The binder covers a mixed surface of strands and loops on a collagenase NC10/endostatin domain-containing protein from Neognathae birds, possibly one domain of a longer chain. It is an 85-residue minibinder with four strands and two helices. Every structure here is a model, and every verdict on binding is a prediction drawn from the modeled interface.

Target: MGRGGQLSPDRPPCPSQRQTWVFRSKELMLRSGSSVPEGSLVYVQEGSNAFLRTPRGWSRLLVPCWEWGREGATMWLAPPNCSSALRLVALNVPLSGDMSGIRGADLQCYRQSQEARLYGTFRAFLSAPSQDLASIVKRTDRTLPIVNLKGQLLARSWSSLLQSQAGAAPRSPIYTFNGRNVLTDALWPRRLAWHGSTPRGGHAQRRDCQGWRSSGPGGGLAAPLGQGRLLAGRRHNCSEALVVLCVEVAFPYRHMW

Starting binder: MTFRSPSGRFTIIIDAIDPPADPEALRELRRILRAAARDGSPLEELADNLDRAVEEARRRGVRRALVIILDEDGRVLAVFPAEIN

Co-folded model of the target and the binder:
């Protein structure tokens, strides 16, 4: 008997459905070869590799990773360290321009991600004097696609996200950390998101609600979600409560390897 | 460029952003999918869709791309840099 395991299928079955297989090590996978049907996709936790069961044995997949296990919030049952995307998530409630600065906004991204049991570091999608929005995702991650909490594509890359509308066709939803769709939910009647940025993702001077510390007179740049370019838009009164987005900027296991 | 499979089960995006790429990744994936596919299976459908995407990218002169594979719900199944050859 092999020591390998398998996860429950996370899709409706069809006649040719393959089971998802996970092994702790390559040695365990190799010992279980007779038990794994041809055509099965197999994930090996040591080394974060995926394999295909072929008629003649095993072929290692040279792709960076494959998404395995869709068991909801218990993603740690799926092997760690295979991040194929960065997540874009909205804060659970709209905020005025007074977020106690960029650090206050970042703290809310952090707290809500922890309450949602998400691995990864989330930073506020805002520019301020201390931070250009374009720079919060490190260069090596800027080619990764941007997805919502369900893994649905929002943008092909960080640069594409900044230059195109969020929720572009096929109009994937943008979710809050607690699962509400900000594009349709009545809590966000205006579907506007703060950003305080120039079109290139730099800090827009005097258009950031005084560094996100004021809900009084003045303005902040915000843009409609689902239409137009994400960093376009116009000045809005800082007393308005609008969407605040958070973007994943680190995945814990990526930094360990 | 976007290539949907006939049933809608898979969508392949070829994003010609010229990333550093493994020259064998795409060829090996295509070979493995074909070796494992059965008539009418999801793996055959994926392999067919990937072949169409690669042929069109090659015809347009795309040399390197980020390849993104989505399921029917738009969820990302794979992302990898690839050479188109």
């Amino acid at each position: 008997m092999g020591r390998g395991g398998q996860l429950s299928p996370d899709r409706p079955p069809c006649p040719s459905q393959r089971q998802t297989w996970v092994f702790r090590s390559k040695e365990l996978m190799l010992r279980s070869g007779s038990s794994v049907p041809e055509g099965s996709l197999v994930y090996v936790q040591e080394g974060s590799n995926a394999f295909l069961r072929t008629p003649r044995g095993w072929s290692r997949l040279l792709v960076p990773c494959w998404e395995w296990g869709r068991e909801g919030a218990t993603m740690w049952l799926a092997p760690p360290n295979c991040s194929s995307a960065l997540r874009l998530v909205a804060l659970n409630v709209p905020l005025s321009g007074d977020m106690s600065g960029i650090r206050g906004a970042d703290l809310q991204c952090y707290r809500q991600s922890q309450e949602a049991r998400l691995y990864g570091t989330f930073r506020a999608f805002l520019s301020a004097p201390s931070q250009d929005l374009a720079s919060i995702v490190k260069r090596t991650d800027r080619t990764l696609p941007i997805v919502n909490l369900k893994g649905q594509l929002l943008a092909r890359s960080w640069s594409s996200l900044l230059q195109s509308q969020a929720g572009a066709a096929p109009r994937s939803p943008i979710y809050t950390f607690n699962g509400r769709n900000v594009l349709t939910d009545a809590l966000w009647p205006r579907r506007l998101a703060w950003h305080g940025s120039t079109p290139r993702g730099g800090h827009a001077q005097r258009r950031d609600c005084q560094g996100w510390r004021s809900s009084g007179p003045g303005g902040g740049l915000a843009a409609p979600l689902g239409q137009g370019r994400l960093l376009a838009g116009r000045r809005h009164n800082c007393s308005e409560a609008l969407v605040v987005l958070c973007v994943e900027v680190a995945f814990p296991y990526r930094h360990m390897w | 460029m976007t290539f949907r499979s006939p049933s809608g089960r898979f969508t392949i995006i070829i994003d010609a952003i010229d990333p550093p790429a493994d020259p064998e990744a795409l060829r090996e994936l295509r070979r493995i999918l074909r070796a494992a596919a059965r008539d009418g299976s999801p793996l055959e459908e994926l392999a067919d869709n990937l072949d169409r995407a690669v042929e069109e990218a090659r015809r347009r002169g795309v040399r390197r791309a980020l390849v993104i594979i989505l399921d029917e719900d738009g969820r990302v199944l794979a992302v990898f840099p690839a050479e188109i050859n």

At the outset, the binder's 73–76 loop hydrogen-bonds along target residues Lys150 to Leu153, while its strands rest on target Pro145, Leu153 and Arg156. Each candidate mutates the incumbent, the best design so far, and is compared with it.

## Candidate 1: M1Y/L77Y

Binder Met1, in the first strand, grazes target Arg156, while Leu77, in the fourth, has no stable partner. With tyrosine at both, predicted affinity falls sharply. No reliable binding pose emerges. The rings may be too bulky, but the old contacts explain little, and the starting design stays.

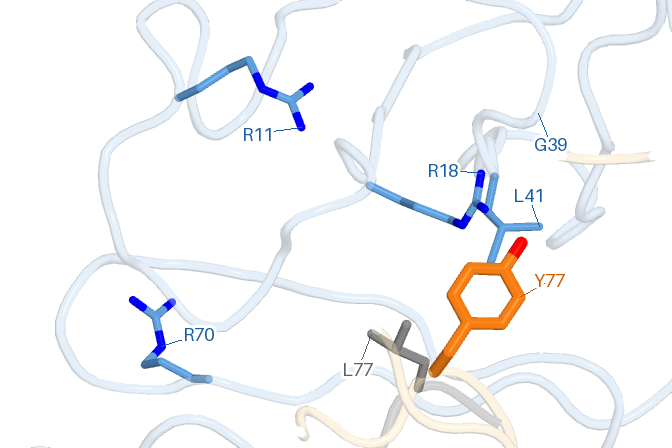
L77Y near target Arg11, Arg18, Leu41 and Arg70, with the old side chain gray, the new one orange and target residues blue. These views use one predicted model apiece and draw its polar contacts as dashes; some don't hold up in repeat predictions, and the text doesn't count them.

## Candidate 2: R38K

Binder Arg38, in the loop between the helices, brushes target Glu38. Lysine is predicted to be tolerated, with no gain to carry forward. The pose shifts and the faint contact disappears, suggesting that it contributes little.

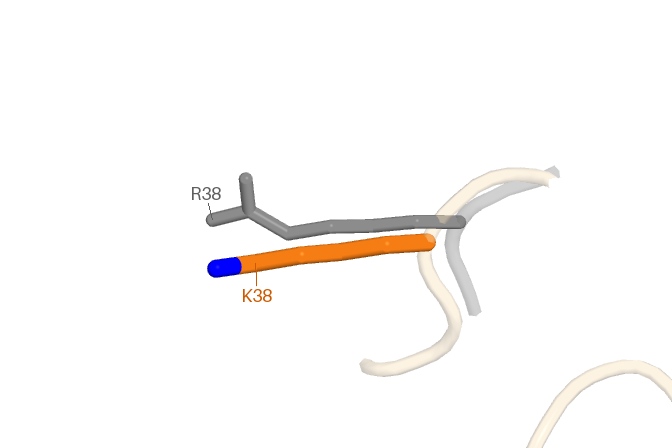
R38K, with the old binder laid onto the new pose and no target residue close enough to draw.

## Candidate 3: E24D/R75F

Binder Glu24, in the first helix, makes no lasting contact. Loop residue Arg75 hydrogen-bonds to the backbone of target Lys150 and lies against Gly151. The pair is disfavored by the calculation, and the binder's placement becomes uncertain. Phenylalanine's side chain cannot donate that hydrogen bond, a plausible cause, although aspartate could also weaken the helix.

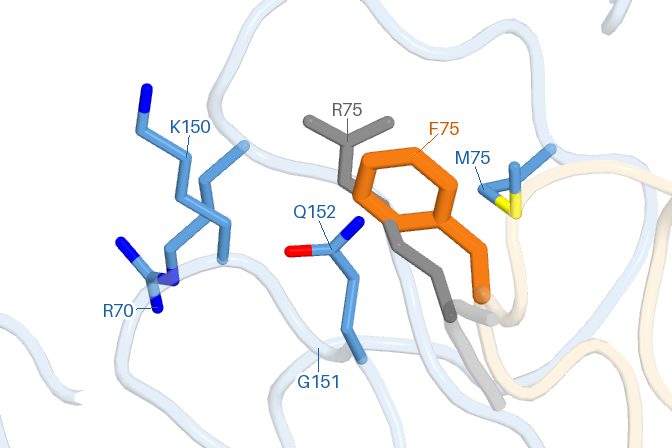
R75F beside target Lys150, Gly151 and Gln152.

## Candidate 4: L70F/D73Q/F80I

Binder Leu70, in the third strand, rests on target Leu153, and loop residue Asp73 bonds through its backbone to target Gln152. In the fourth strand, Phe80 covers target Val63 and Pro64. The combination is predicted to be severely damaging and yields no dependable pose. Reshaping two hydrophobic contacts at once may spoil the fit, but no single mutation can be blamed.

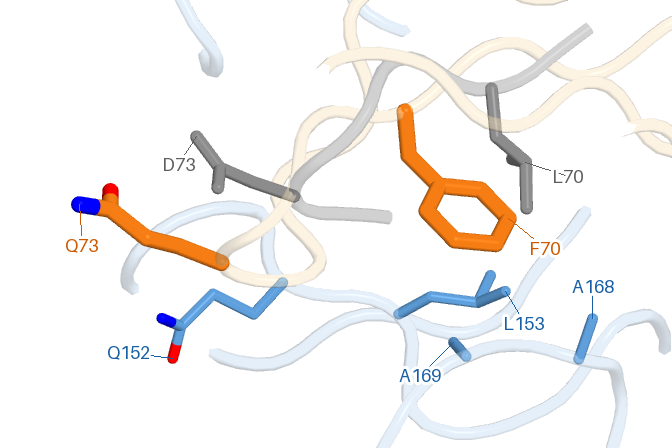
L70F and D73Q with target Gln152, Leu153, Ala168 and Ala169.

## Candidate 5: D15V/L77Q/F80Y

Binder Asp15, in the second strand, lies against target Arg156. Leu77 has no regular partner, and Phe80 meets target Val63 and Pro64. These mutations are expected to hurt badly, and the model cannot place the binder with confidence. Losing a negative charge beside the arginine may matter, as may making two hydrophobic positions more polar.

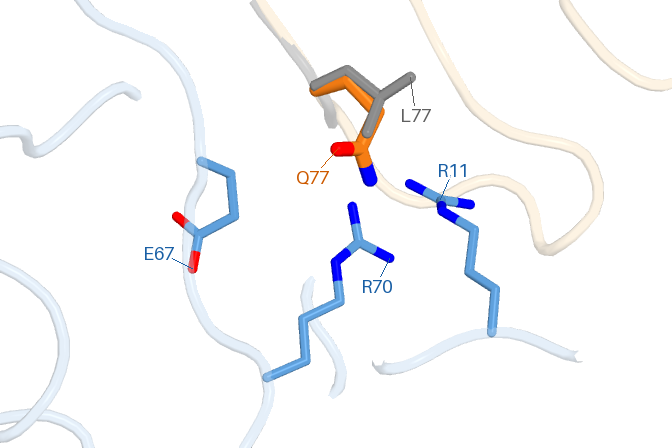
L77Q, laid onto the earlier design's pose, near target Arg11, Glu67 and Arg70.

## Candidate 6: M1Q

Only binder Met1, with its glancing contact to target Arg156, changes here. Predicted affinity holds level, so the incumbent stays. Gln1 finds no partner, and in the shifted pose binder Phe80 leaves target Pro64. Neither lost contact appears essential.

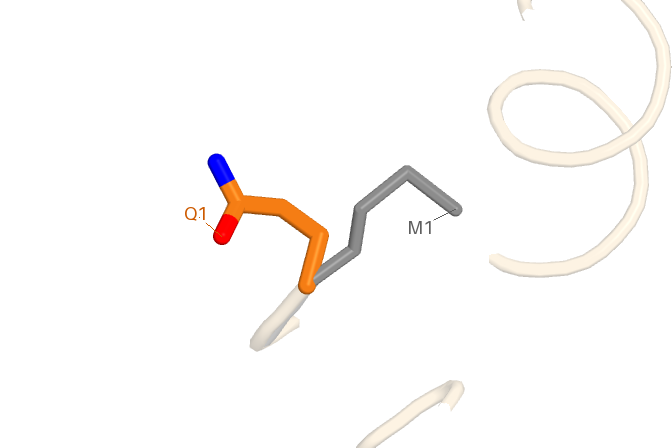
M1Q, with the old binder laid onto the new pose and no target residue within drawing range.

## Candidate 7: L66N

Binder Leu66, in the third strand, only skims target Thr143. With asparagine, predicted affinity rises sharply, and this candidate becomes the incumbent. Asn66 hydrogen-bonds to the backbone of Thr143. As the pose adjusts, binder Pro19 also reaches Thr143, and binder Val76 meets target Val147. An accessible target backbone probably suits a side chain that can bond to it, which leucine cannot.

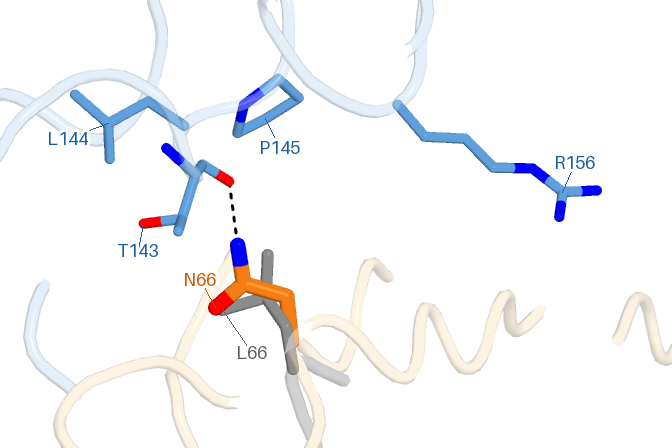
L66N with target Thr143, Leu144, Pro145 and Arg156.

## Candidate 8: E28L/L33F

In the binder's first helix, Glu28 rests on target Leu62 and Leu33 lightly touches target Leu52. The calculation is indifferent to the pair, which is not kept. The binder shifts, neither new residue holds a contact, and its Pro19 leaves target Thr143. Added hydrophobicity seems to offer little without a surface to cover.

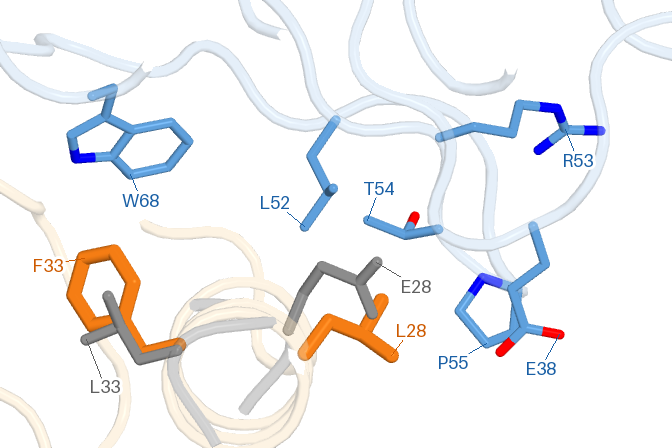
E28L and L33F, with the old binder laid onto the new pose, near target Leu52, Arg53, Pro55 and Trp68.

## Candidate 9: L70R/E72N/D73Q

Binder Leu70 sits against target Leu153. In the following loop, Glu72 has no stable partner and Asp73 makes its backbone bond to target Gln152. The calculation strongly disfavors this set. Gln73 keeps the bond and Asn72 stays free, but Arg70 hardly reaches Leu153, and binder Ile68 loses target Pro145 as the pose moves. Eroded hydrophobic packing is the likeliest explanation, though position 70 is not tested alone.

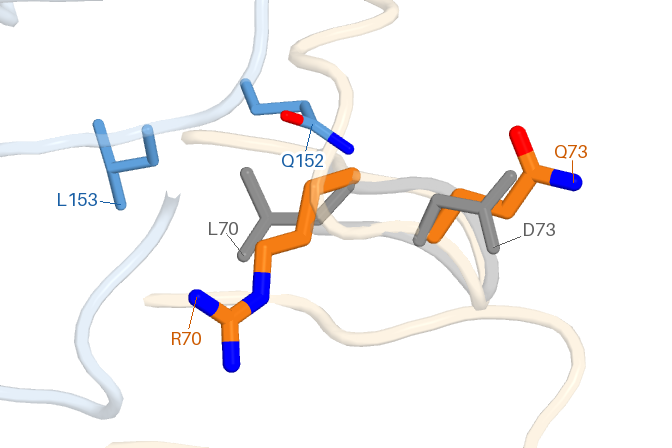
L70R and D73Q beside target Gln152 and Leu153, with the old binder laid onto the new pose.

## Candidate 10: N66T/I69M/R75E

Binder Asn66 and Arg75 bond to the target backbone at Thr143 and Lys150, respectively, while Ile69, in the third strand, has no steady contact. Predicted affinity falls steeply. In the altered pose, Thr66 merely grazes Thr143, Met69 remains unengaged, and Glu75 forms a salt bridge with target Arg60. That charge pair apparently cannot make up for two lost hydrogen bonds.

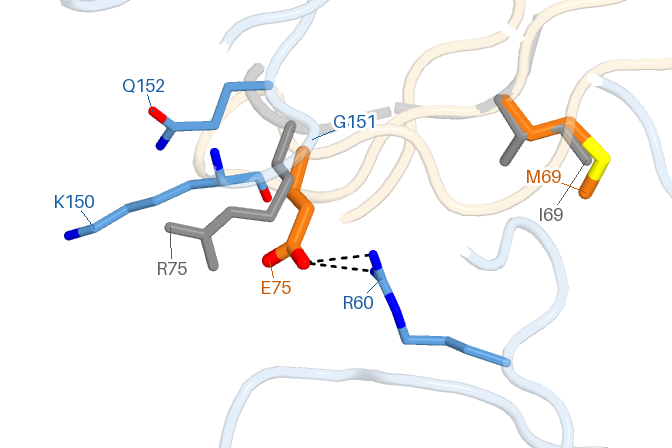
R75E and I69M, with the old binder laid onto the new pose, near target Arg60, Lys150, Gly151 and Gln152.

## Candidate 11: D39A/L43M

Binder Asp39, between the helices, has no persistent contact, and Leu43, in the second helix, meets target Gly39. The mutations are predicted to be tolerated without advantage, leaving the incumbent in place. Ala39 stays free, while the shifted pose puts Met43 on target Leu52. This looks like an even trade of small contacts.

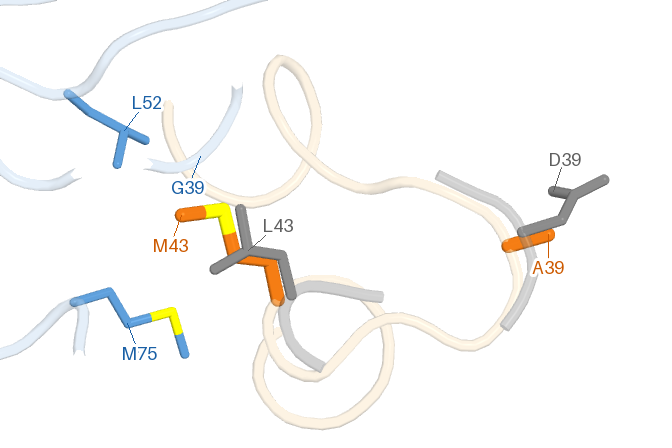
D39A and L43M with target Gly39, Leu52 and Met75.

## Candidate 12: D71Q/E72Y/P81I

Binder loop residue Asp71 brushes target Gly2 and Arg18, and Glu72 has no fixed partner. Pro81, in the fourth strand, grazes target Pro64. Together, the mutations are expected to hurt. Gln71 and Tyr72 hold no contacts, and Ile81 just reaches target Thr143. The cost may be indirect, since the moving pose separates binder Asp15 from target Arg156 and binder Pro19 from Thr143.

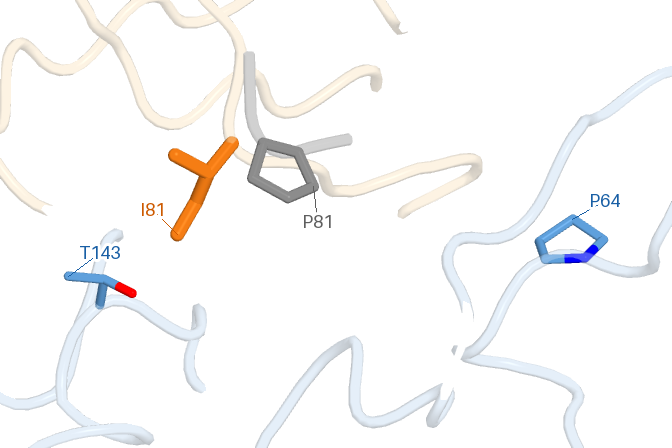
P81I with target Pro64 and Thr143.

## Candidate 13: D73E/G74N/V79S

Binder Asp73 and Gly74 use their backbones to bond to target Gln152 and Leu153. Val79, in the fourth strand, contacts target Ser84 and Pro145. This set is favored by the calculation and becomes the incumbent. Both backbone bonds survive, as bonds that need no side chain often can. Ser79 retains only Pro145, and binder Pro19 leaves target Thr143 as the pose shifts. The contacts do not explain the gain.

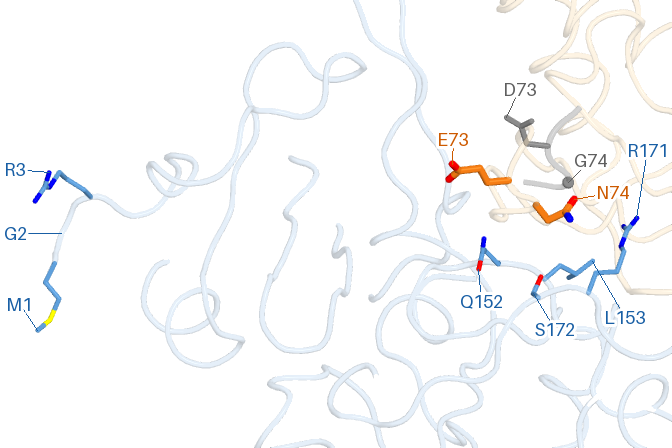
D73E and G74N near target Gln152, Leu153, Arg171 and Ser172.

## Candidate 14: N66R

Binder Asn66 supplies the hydrogen bond to the backbone of target Thr143. With arginine, predicted affinity is essentially unchanged, so asparagine stays. Arg66 keeps the bond and also lies against target Leu144. The repositioned binder adds contacts from its Leu43 to target Gly39 and Leu52, and from its Ser79 to the backbone of target Ser84. What seems to count at position 66 is a donor that reaches Thr143, as asparagine and arginine do and threonine does not.

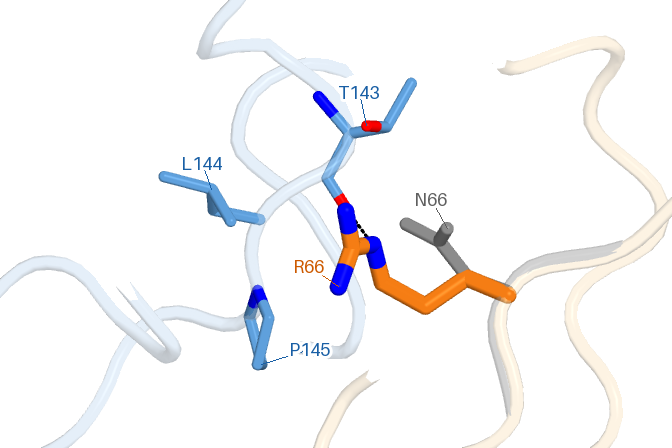
N66R beside target Thr143, Leu144 and Pro145, with the old binder laid onto the new pose.

## Candidate 15: L43P/P81L

In the incumbent, neither binder Leu43, early in the second helix, nor Pro81, in the fourth strand, has a stable target contact. The pair is predicted to be advantageous and is carried forward. The pose changes, bringing binder Pro43, Pro42, Phe10 and Leu33 against target Trp68. Leu81 only skims target Thr143, which binder Ile17 leaves. Proline rings pack well against aromatic faces, so this cluster plausibly explains the gain, although neither mutation is isolated.

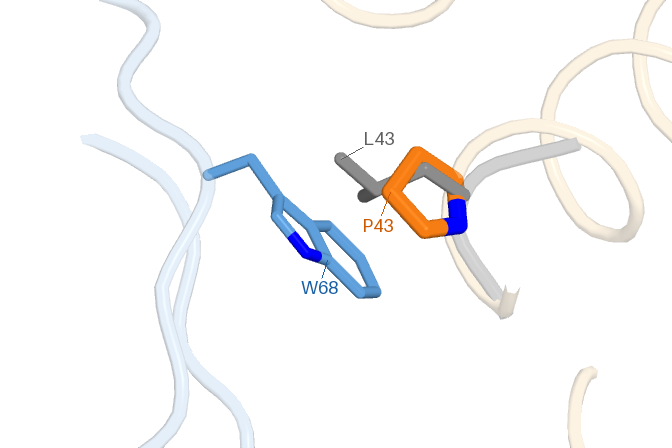
L43P beside target Trp68, with the old binder laid onto the new pose.

## The resulting design

Candidate 15 is the best overall, carrying L43P/L66N/D73E/G74N/V79S/P81L. Its predicted affinity is far above that of the start, and its interface is modeled with confidence.

Final binder: MTFRSPSGRFTIIIDAIDPPADPEALRELRRILRAAARDGSPPEELADNLDRAVEEARRRGVRRANVIILDEENRVLASFLAEIN

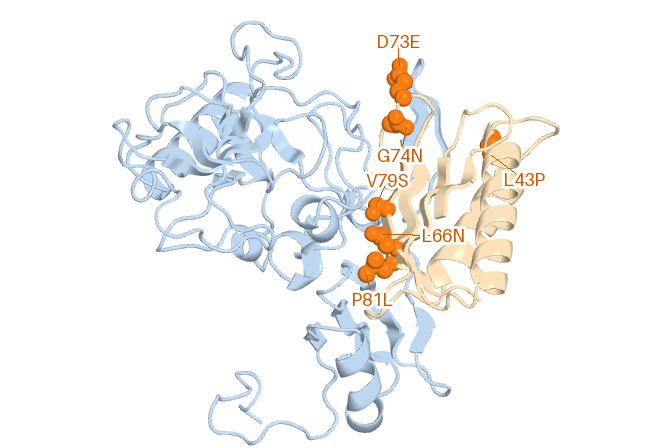
The final complex, with the target pale blue, the binder pale orange and side chains that differ from the start as orange spheres.

## What the target asks of a binder

The predictions favor hydrogen bonds to the target's loop backbone. The clearest case is a donor at binder position 66, asparagine or arginine, reaching target Thr143. Binder Arg75 serves similarly at target Lys150, while the backbones of binder residues 73, 74 and 76 bond to target Gln152, Leu153 and Gly151, respectively.

Around these bonds, the models favor nonpolar packing. Binder Leu70 and Val76 cover target Leu153, with Val76 also reaching Pro145 and Val147. Target Trp68 takes binder Phe10, Leu33, Pro42 and Pro43, and target Trp66 takes binder Leu29, Ile32, Ala78 and Phe80. Acidic side chains complete the modeled interface, pairing binder Asp15 with target Arg156 and binder Asp22 with target Arg60.

The calculations argue against giving up the donors at binder positions 66 and 75, even for a salt bridge. They also caution against replacing binder Asp15, Leu70, Leu77 or Phe80, though that evidence comes only from combined mutations.